# Varying a minibinder against a RelE/ParE family toxin

A histidine, with a ring that can both pack and form hydrogen bonds, sits on a helix near the start of the target's chain. The target is a RelE/ParE family toxin from a type II toxin-antitoxin system of Methylococcaceae, possibly just one domain of it. The binder is an 87-residue miniprotein. Every structure and every shift in binding described here comes from computation, not from experiment.

Target sequence: MPQVIWSHEALDDLARLVNFLEEKSSPTAKKARKAIIEATKIIEQFPESGKIIYENPKTWEVYAEFGRSAYVVRYRVKANGNAVILRVWHGKENR

Starting binder: MVEISERDARRIERKALLILRRARDRSPEGRSLAAFVVLGAINLFEESGDPERAYNLAKAGLRIDLDPELARRAREVVARYERERRR

Predicted starting complex, target first:
């Protein structure tokens, strides 16, 4: 069964999002957590269903809807079928 | 299989431990998201060939006990490391 691995850069992104969301509100943090987890599940189950943004090396994005914007999860798929998450950000953040 | 430099591994470990320590003061949703970050770090260390860092972080996760999913995973990691260490 393929698994999803968070790169150290993606973990930094996620940690930054945690801090940002705690300053906003608890209901906002709950929705954001749900959106990110759902995106991770999509990648785990259907790694090639994302939007291809680069071909060499092939790189995908999944968008987890969040109000009028989205959390963006950027990833690649390794030869063994595992997905490695490269970056995560809110659509209003310039990456 | 996943490569990470020693410098980056130390940085991520330190960040994950800090997140664990601060998480007790967060909302239930904030604690759950913090646990998700810590789970990601544990998995990264295992996939990068650093089972000792994964073990140490898992033990810290059990001590603080932010989230049932983190606790379940952490118990698995601890048991695996201790079993393999006896070889």
């Amino acid at each position: 069964m393929p698994q999803v691995i968070w790169s150290h850069e993606a973990l930094d992104d996620l940690a930054r999002l945690v801090n940002f969301l705690e300053e906003k509100s608890s209901p906002t943090a709950k929705k954001a957590r749900k959106a990110i987890i759902e995106a991770t599940k999509i990648i785990e189950q259907f790694p090639e269903s994302g939007k291809i943004i680069y071909e060499n090396p092939k790189t995908w994005e999944v968008y987890a809807e969040f109000g009028r914007s989205a959390y963006v999860v950027r990833y690649r798929v390794k030869a063994n079928g595992n997905a490695v998450i490269l970056r995560v950000w809110h659509g209003k953040e310039n990456r | 299989m996943v490569e990470i430099s020693e410098r980056d591994a130390r940085r991520i470990e330190r960040k994950a431990l800090l997140i664990l320590r601060r998480a007790r003061d967060r909302s239930p949703e904030g604690r759950s998201l913090a646990a998700f970050v810590v789970l990601g770090a544990i998995n990264l260390f295992e996939e990068s060939g650093d089972p000792e860092r994964a073990y140490n972080l898992a033990k810290a996760g059990l001590r603080i006990d932010l989230d049932p999913e983190l606790a379940r995973r952490a118990r698995e990691v601890v048991a695996r490391y201790e079993r393999e260490r006896r070889r």

The starting binder meets the target mainly through its first two helices. It is the initial working design, and each variant is made from and compared with the working design of the moment.

## 1. Binder positions 11 and 29

With proline in place of Arg11 and glutamine in place of Glu29, predicted affinity is much lower. In the working design, Arg11 on the first helix forms a salt bridge with target Asp12, and Glu29 on the second rests against target Lys30. The variant yields no reliable model of the complex. Proline removes a charge and tends to break helices, a plausible cause, though the two mutations cannot be separated.

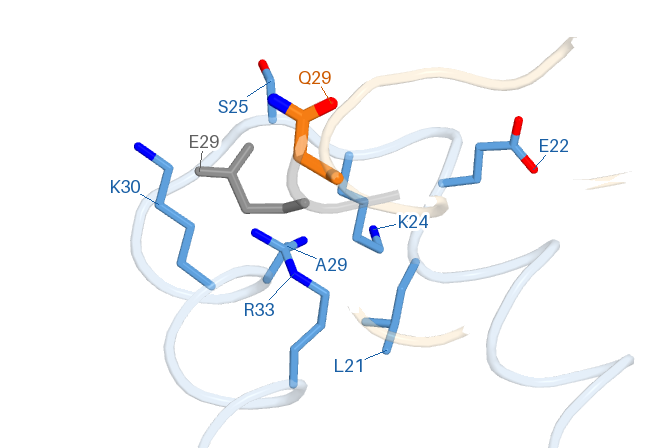
Glutamine (orange) in place of Glu29 (gray), with target residues including Lys30 and Arg33 in blue. These views use one predicted model apiece and draw its polar contacts as dashes; a bond that most other predictions lack is treated as absent in the text.

## 2. Binder positions 2 and 27

Tyrosine in place of Val2 and alanine in place of Ser27 give a higher predicted affinity. Val2, in the opening loop, only grazes target Ile5 and Lys78. Tyrosine packs against target Ser7 and His8, and hydrogen bonds to the histidine's side chain and backbone. Ala27 gives up the serine's faint touch on target Glu22. The new contacts suggest tyrosine is responsible, although it is not tested alone here. Both mutations enter the working design.

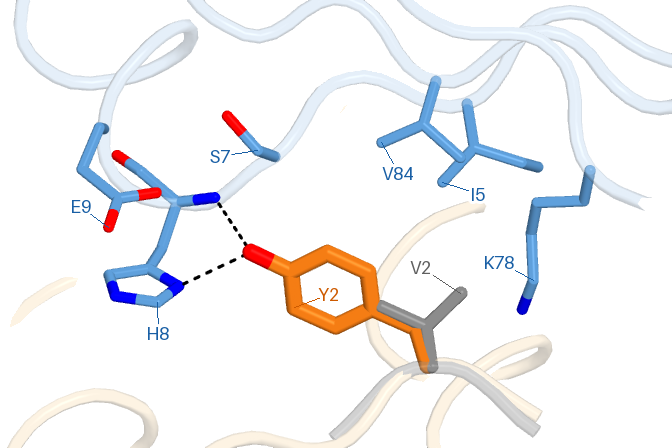
Tyrosine in place of Val2, near target Ile5, Ser7 and His8.

## 3. Binder positions 1 and 8

The variant with glutamine in place of Met1 and leucine in place of Asp8 has a far lower predicted affinity. Met1 only brushes target Lys78, whereas Asp8, on the first helix, packs against target His8 and hydrogen bonds to it. No dependable binding arrangement emerges. Leucine cannot supply that hydrogen bond, making it the likelier of the two causes.

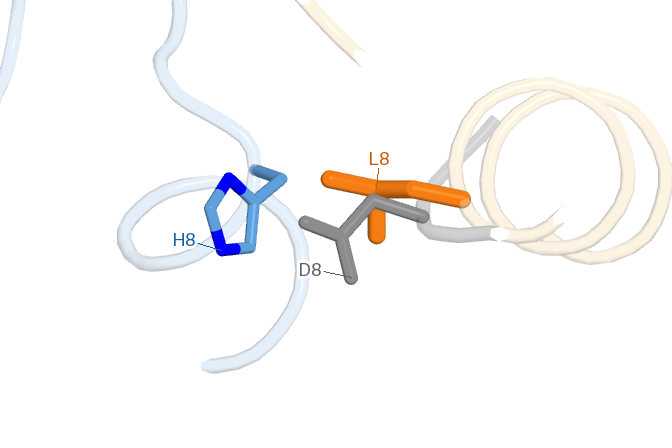
Leucine in place of Asp8, beside target His8.

## 4. Binder position 2

Glutamine in place of Tyr2 lowers predicted affinity sharply. It still reaches target Ser7 and the backbone of His8, but loses the packing and hydrogen bonding with the histidine's side chain. This lone mutation shows that the tyrosine matters, probably because its ring and hydroxyl engage the histidine together.

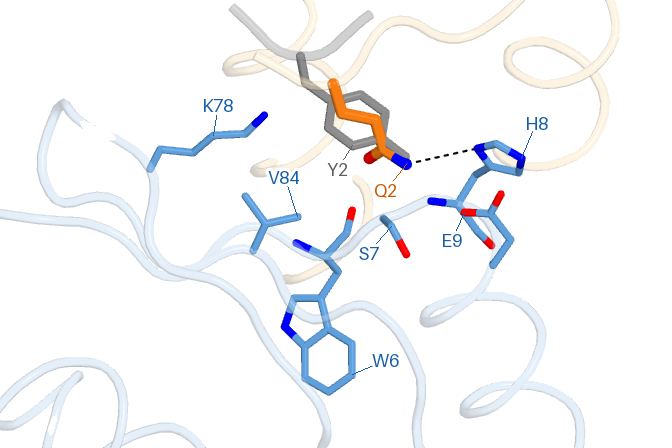
Glutamine in place of Tyr2, near target Ser7 and His8.

## 5. Binder position 12

Threonine in place of Ile12 leaves predicted affinity about the same. Isoleucine packs from the first helix against target His8 and Leu11, which the smaller threonine hardly reaches. Elsewhere, binder Glu29 gains a backbone hydrogen bond with target Arg33. Either that compensates or the lost packing is worth little. The working design keeps Ile12.

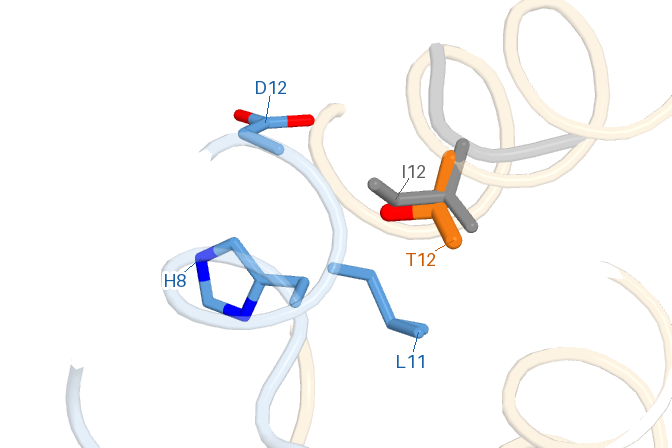
Threonine in place of Ile12, near target His8, Leu11 and Asp12.

## 6. Binder positions 2 and 12

With arginine in place of Tyr2 and leucine in place of Ile12, predicted affinity falls steeply. Leucine preserves the packing on target His8 and Leu11, while arginine loses the tyrosine's hold on Ser7 and His8 and merely skims target Glu9. That points to position 2, as in variant 4.

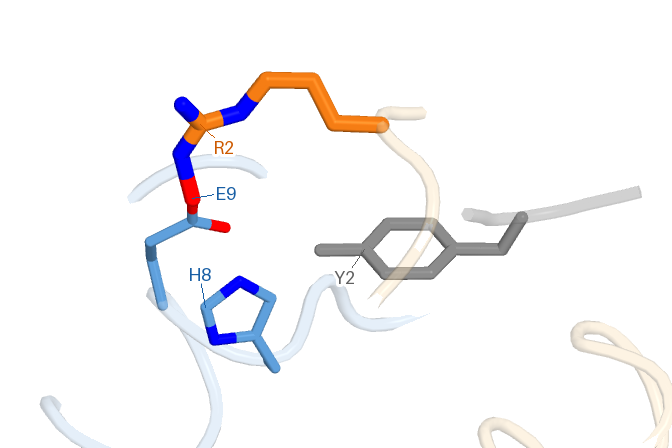
Arginine in place of Tyr2, near target His8 and Glu9, with the old binder laid onto the new pose.

## 7. Binder positions 2 and 33

Tryptophan in place of Tyr2 and methionine in place of Leu33 bring a much lower predicted affinity. Tryptophan leaves target His8 to lie against Lys78 and Val84, so an aromatic ring alone seems insufficient. Methionine, on the second helix, retains leucine's contacts with target Val18 and Arg33 and adds Leu14, so it is the less likely cause.

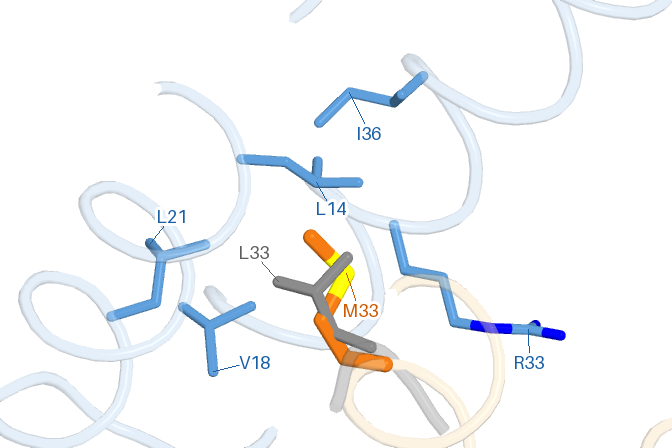
Methionine in place of Leu33, among target Leu14, Val18 and Arg33.

## 8. Binder position 11

Given glutamine in place of Arg11, the binder's predicted affinity is far lower. The salt bridge to target Asp12 disappears, and glutamine finds no lasting partner. Binder Tyr2 also loses its hydrogen bonds to target His8, and binder Ile4 its packing there. The arginine may therefore help position the neighbouring contacts as well as pairing with the acid.

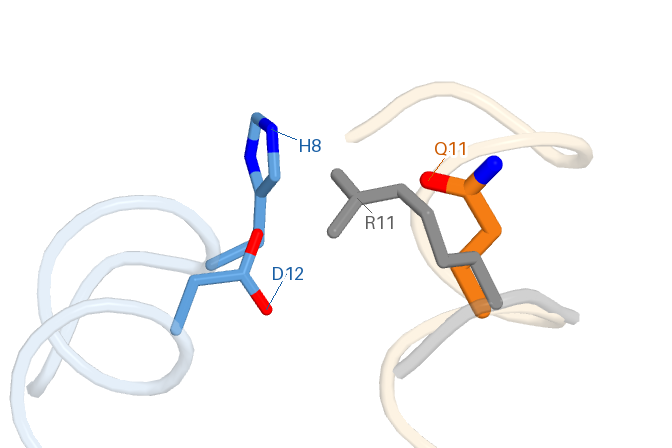
Glutamine in place of Arg11, near target His8 and Asp12.

## 9. Binder positions 2 and 33

Arginine in place of Tyr2, now with isoleucine in place of Leu33, makes predicted affinity much lower. The modelled placement is too uncertain to show what replaces the tyrosine's contacts with target His8 or the leucine's with Val18 and Arg33. Losing tyrosine could suffice, leaving isoleucine's effect unknown.

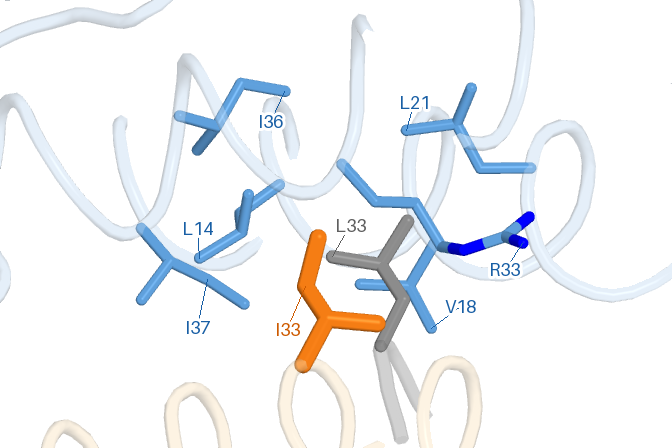
Isoleucine in place of Leu33, among target Leu14, Val18 and Arg33.

## 10. Binder positions 1 and 15

For glutamate in place of Met1 and valine in place of Lys15, predicted affinity is greatly reduced. Lys15, on the first helix, forms a salt bridge with target Asp12 and packs on Ala15. The short, uncharged valine manages only a light touch on the alanine, and Glu1 makes no stable contact. Binder Tyr2 and Asp8 also lose their hydrogen bonds to target His8. The missing salt bridge is a reasonable but unisolated explanation.

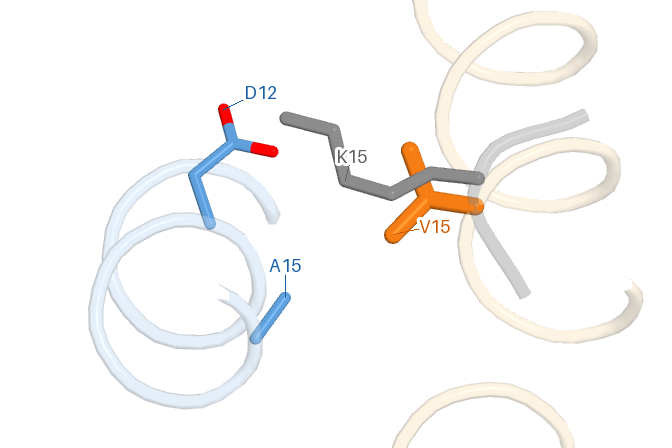
Valine in place of Lys15, near target Asp12 and Ala15.

## 11. Binder positions 2 and 11

Serine in place of Tyr2 and lysine in place of Arg11 leave predicted affinity far lower. Serine holds none of the tyrosine's contacts, and lysine, despite its charge, scarcely meets target Asp12. Binder Ile4 stops packing on target His8, and binder Asp8 stops hydrogen bonding to it. Either mutation could be costly, but charge alone does not preserve the salt bridge in this model.

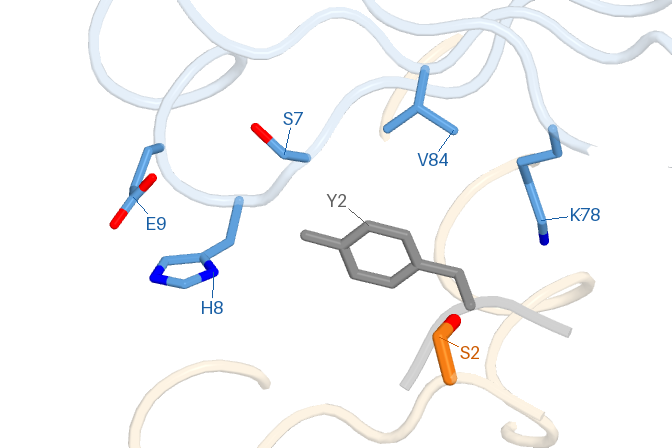
Serine in place of Tyr2, near target Ser7 and His8.

## 12. Binder positions 11 and 26

With tyrosine in place of Arg11 and lysine in place of Arg26, predicted affinity is much lower. Tyrosine packs on target Asp12 and hydrogen bonds to it, but cannot form a salt bridge. Lys26, in the loop between the helices, keeps arginine's packing and salt bridge with target Glu22, and binder Arg22 gains a hydrogen bond to target Asn19. The inference is that a neutral contact with Asp12 is a poor substitute.

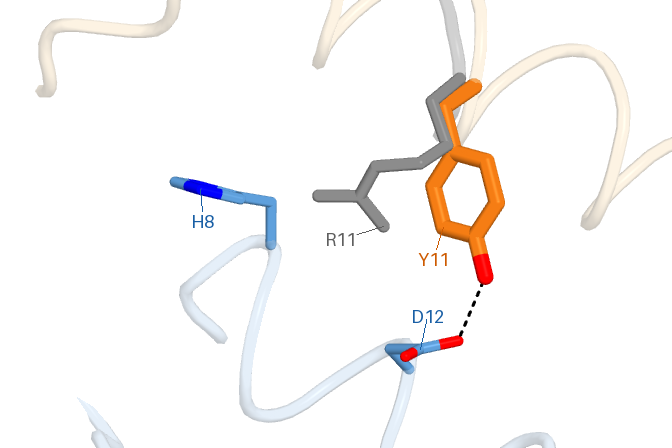
Tyrosine in place of Arg11, near target His8 and Asp12.

## 13. Binder positions 2 and 33

Valine in place of Tyr2 and alanine in place of Leu33 lower predicted affinity. Valine trades the hold on target His8 for glancing contact with Ile5 and Val84. Alanine still packs on target Val18 but no longer reaches Arg33. Both mutations remove contacts, and their shares of the loss are unknown.

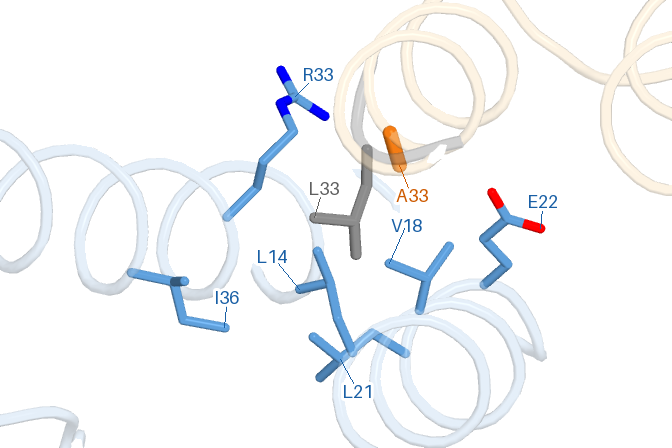
Alanine in place of Leu33, near target Val18 and Arg33.

## 14. Binder positions 40 and 44

When the second helix carries isoleucine in place of Gly40 and valine in place of Leu44, predicted affinity is lower. Isoleucine packs on target Trp6 and Leu11, which glycine only approaches. Valine keeps leucine's contacts with target His8 and Leu11 and adds Trp6. Binder Val37 and Ala41 gain packing too, yet Tyr2 loses its hydrogen bonds to target His8. The repacking may shift the binder at the expense of those bonds.

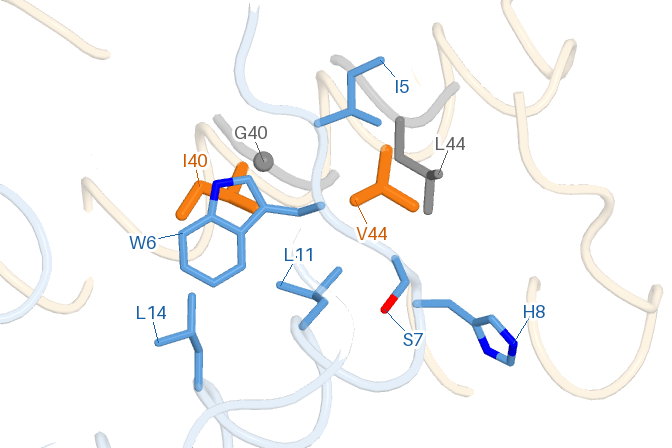
Isoleucine in place of Gly40 and valine in place of Leu44, near target Trp6, His8 and Leu11.

## 15. Binder positions 2 and 15

Valine in place of Tyr2, paired with threonine in place of Lys15, gives a far lower predicted affinity. Valine has no persistent contact, and threonine loses the salt bridge to target Asp12 while only grazing Ala15. The drop is larger than in variant 13, which also has Val2, hinting that Lys15 contributes in its own right.

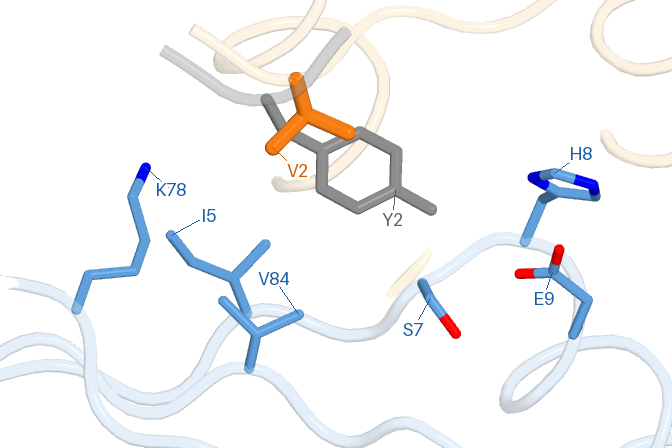
Valine in place of Tyr2, near target Ile5, Ser7 and His8.

## 16. Binder position 36

With leucine in place of Phe36, predicted affinity is higher. The phenylalanine, on the second helix, packs against target Trp6, Leu14, Ile36 and Ile37, and leucine keeps only Trp6 and Leu14. However, binder Leu33 now packs on target Leu14 and Ile36, and binder Arg22 hydrogen bonds to target Asn19. A smaller hydrophobic side chain may let its neighbours settle more closely. Leu36 joins the working design.

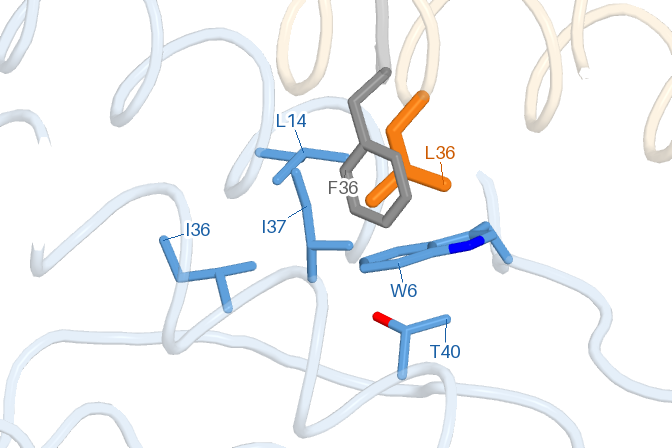
Leucine in place of Phe36, among target Trp6, Leu14, Ile36 and Ile37.

## 17. Binder position 41

Methionine in place of Ala41 makes predicted affinity much lower. It packs from the second helix onto target Leu11, which alanine hardly touches, and binder Leu36 gains contact with target Ile37. But binder Ile12 comes off target Leu11, and binder Leu33 comes off target Leu14. The longer side chain seems to displace existing packing.

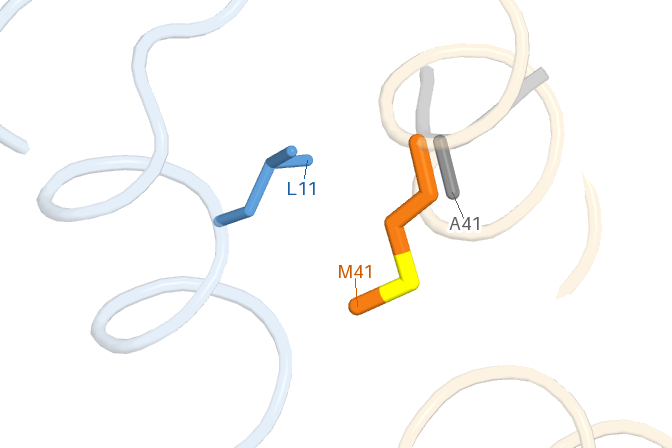
Methionine in place of Ala41, beside target Leu11.

## 18. Binder position 12

Tyrosine in place of Ile12 yields a far lower predicted affinity. Like isoleucine it packs on target His8 and Leu11, and it adds a hydrogen bond to the histidine's backbone. Meanwhile binder Tyr2 loses its packing and side-chain hydrogen bond with His8, and binder Leu33 leaves target Leu14. Since the small threonine is tolerated here, the likely problem is a bulky ring competing with Tyr2.

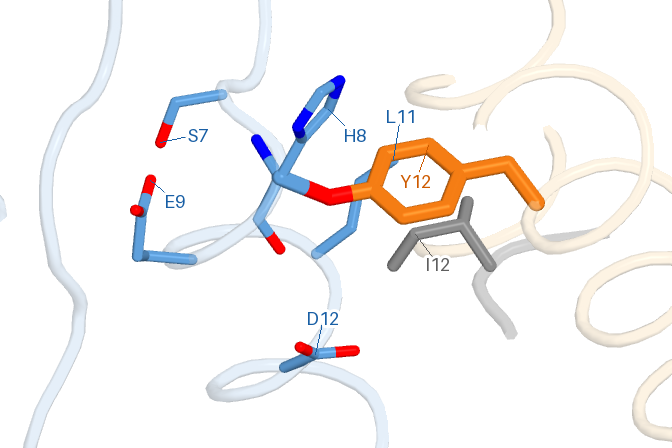
Tyrosine in place of Ile12, near target His8, Leu11 and Asp12.

## What the target wants from a binder

The best design overall is variant 16, which differs from the start by Tyr2, Ala27 and Leu36. Its predicted affinity is far higher than the starting binder's, and its interface is modelled with confidence.

Final binder: MYEISERDARRIERKALLILRRARDRAPEGRSLAALVVLGAINLFEESGDPERAYNLAKAGLRIDLDPELARRAREVVARYERERRR

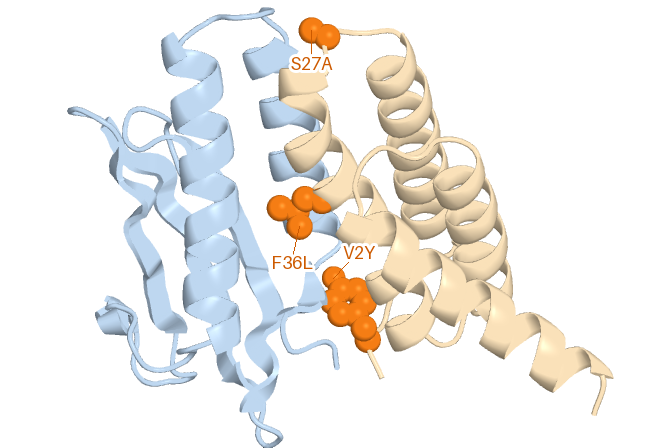
The whole final complex, with the target pale blue, the binder pale orange and the side chains that differ from the start as orange spheres.

The predictions favor a binder that surrounds target His8. Tyrosine at position 2 supplies packing and hydrogen bonding that no tested alternative reproduces, supported by binder Asp8 and the hydrophobic Ile4, Ile12 and Leu44. Target Asp12 is best met by arginine at position 11 and, on less direct evidence, lysine at 15. Salt bridges from binder Arg26 to target Glu22 and binder Glu69 to target Lys41 also appear, though their worth is untested.

Against the hydrophobic surface of target Trp6, Leu14 and Val18, the predictions favor moderate aliphatic side chains: leucine rather than phenylalanine at 36, alongside binder Leu33 and Val37. They disfavor losing the positive charges facing Asp12, and adding bulk near target Leu11, at positions 12 and 41 and possibly 40. New contacts there come with lower predicted affinity when they disturb Tyr2 or the packing already in place.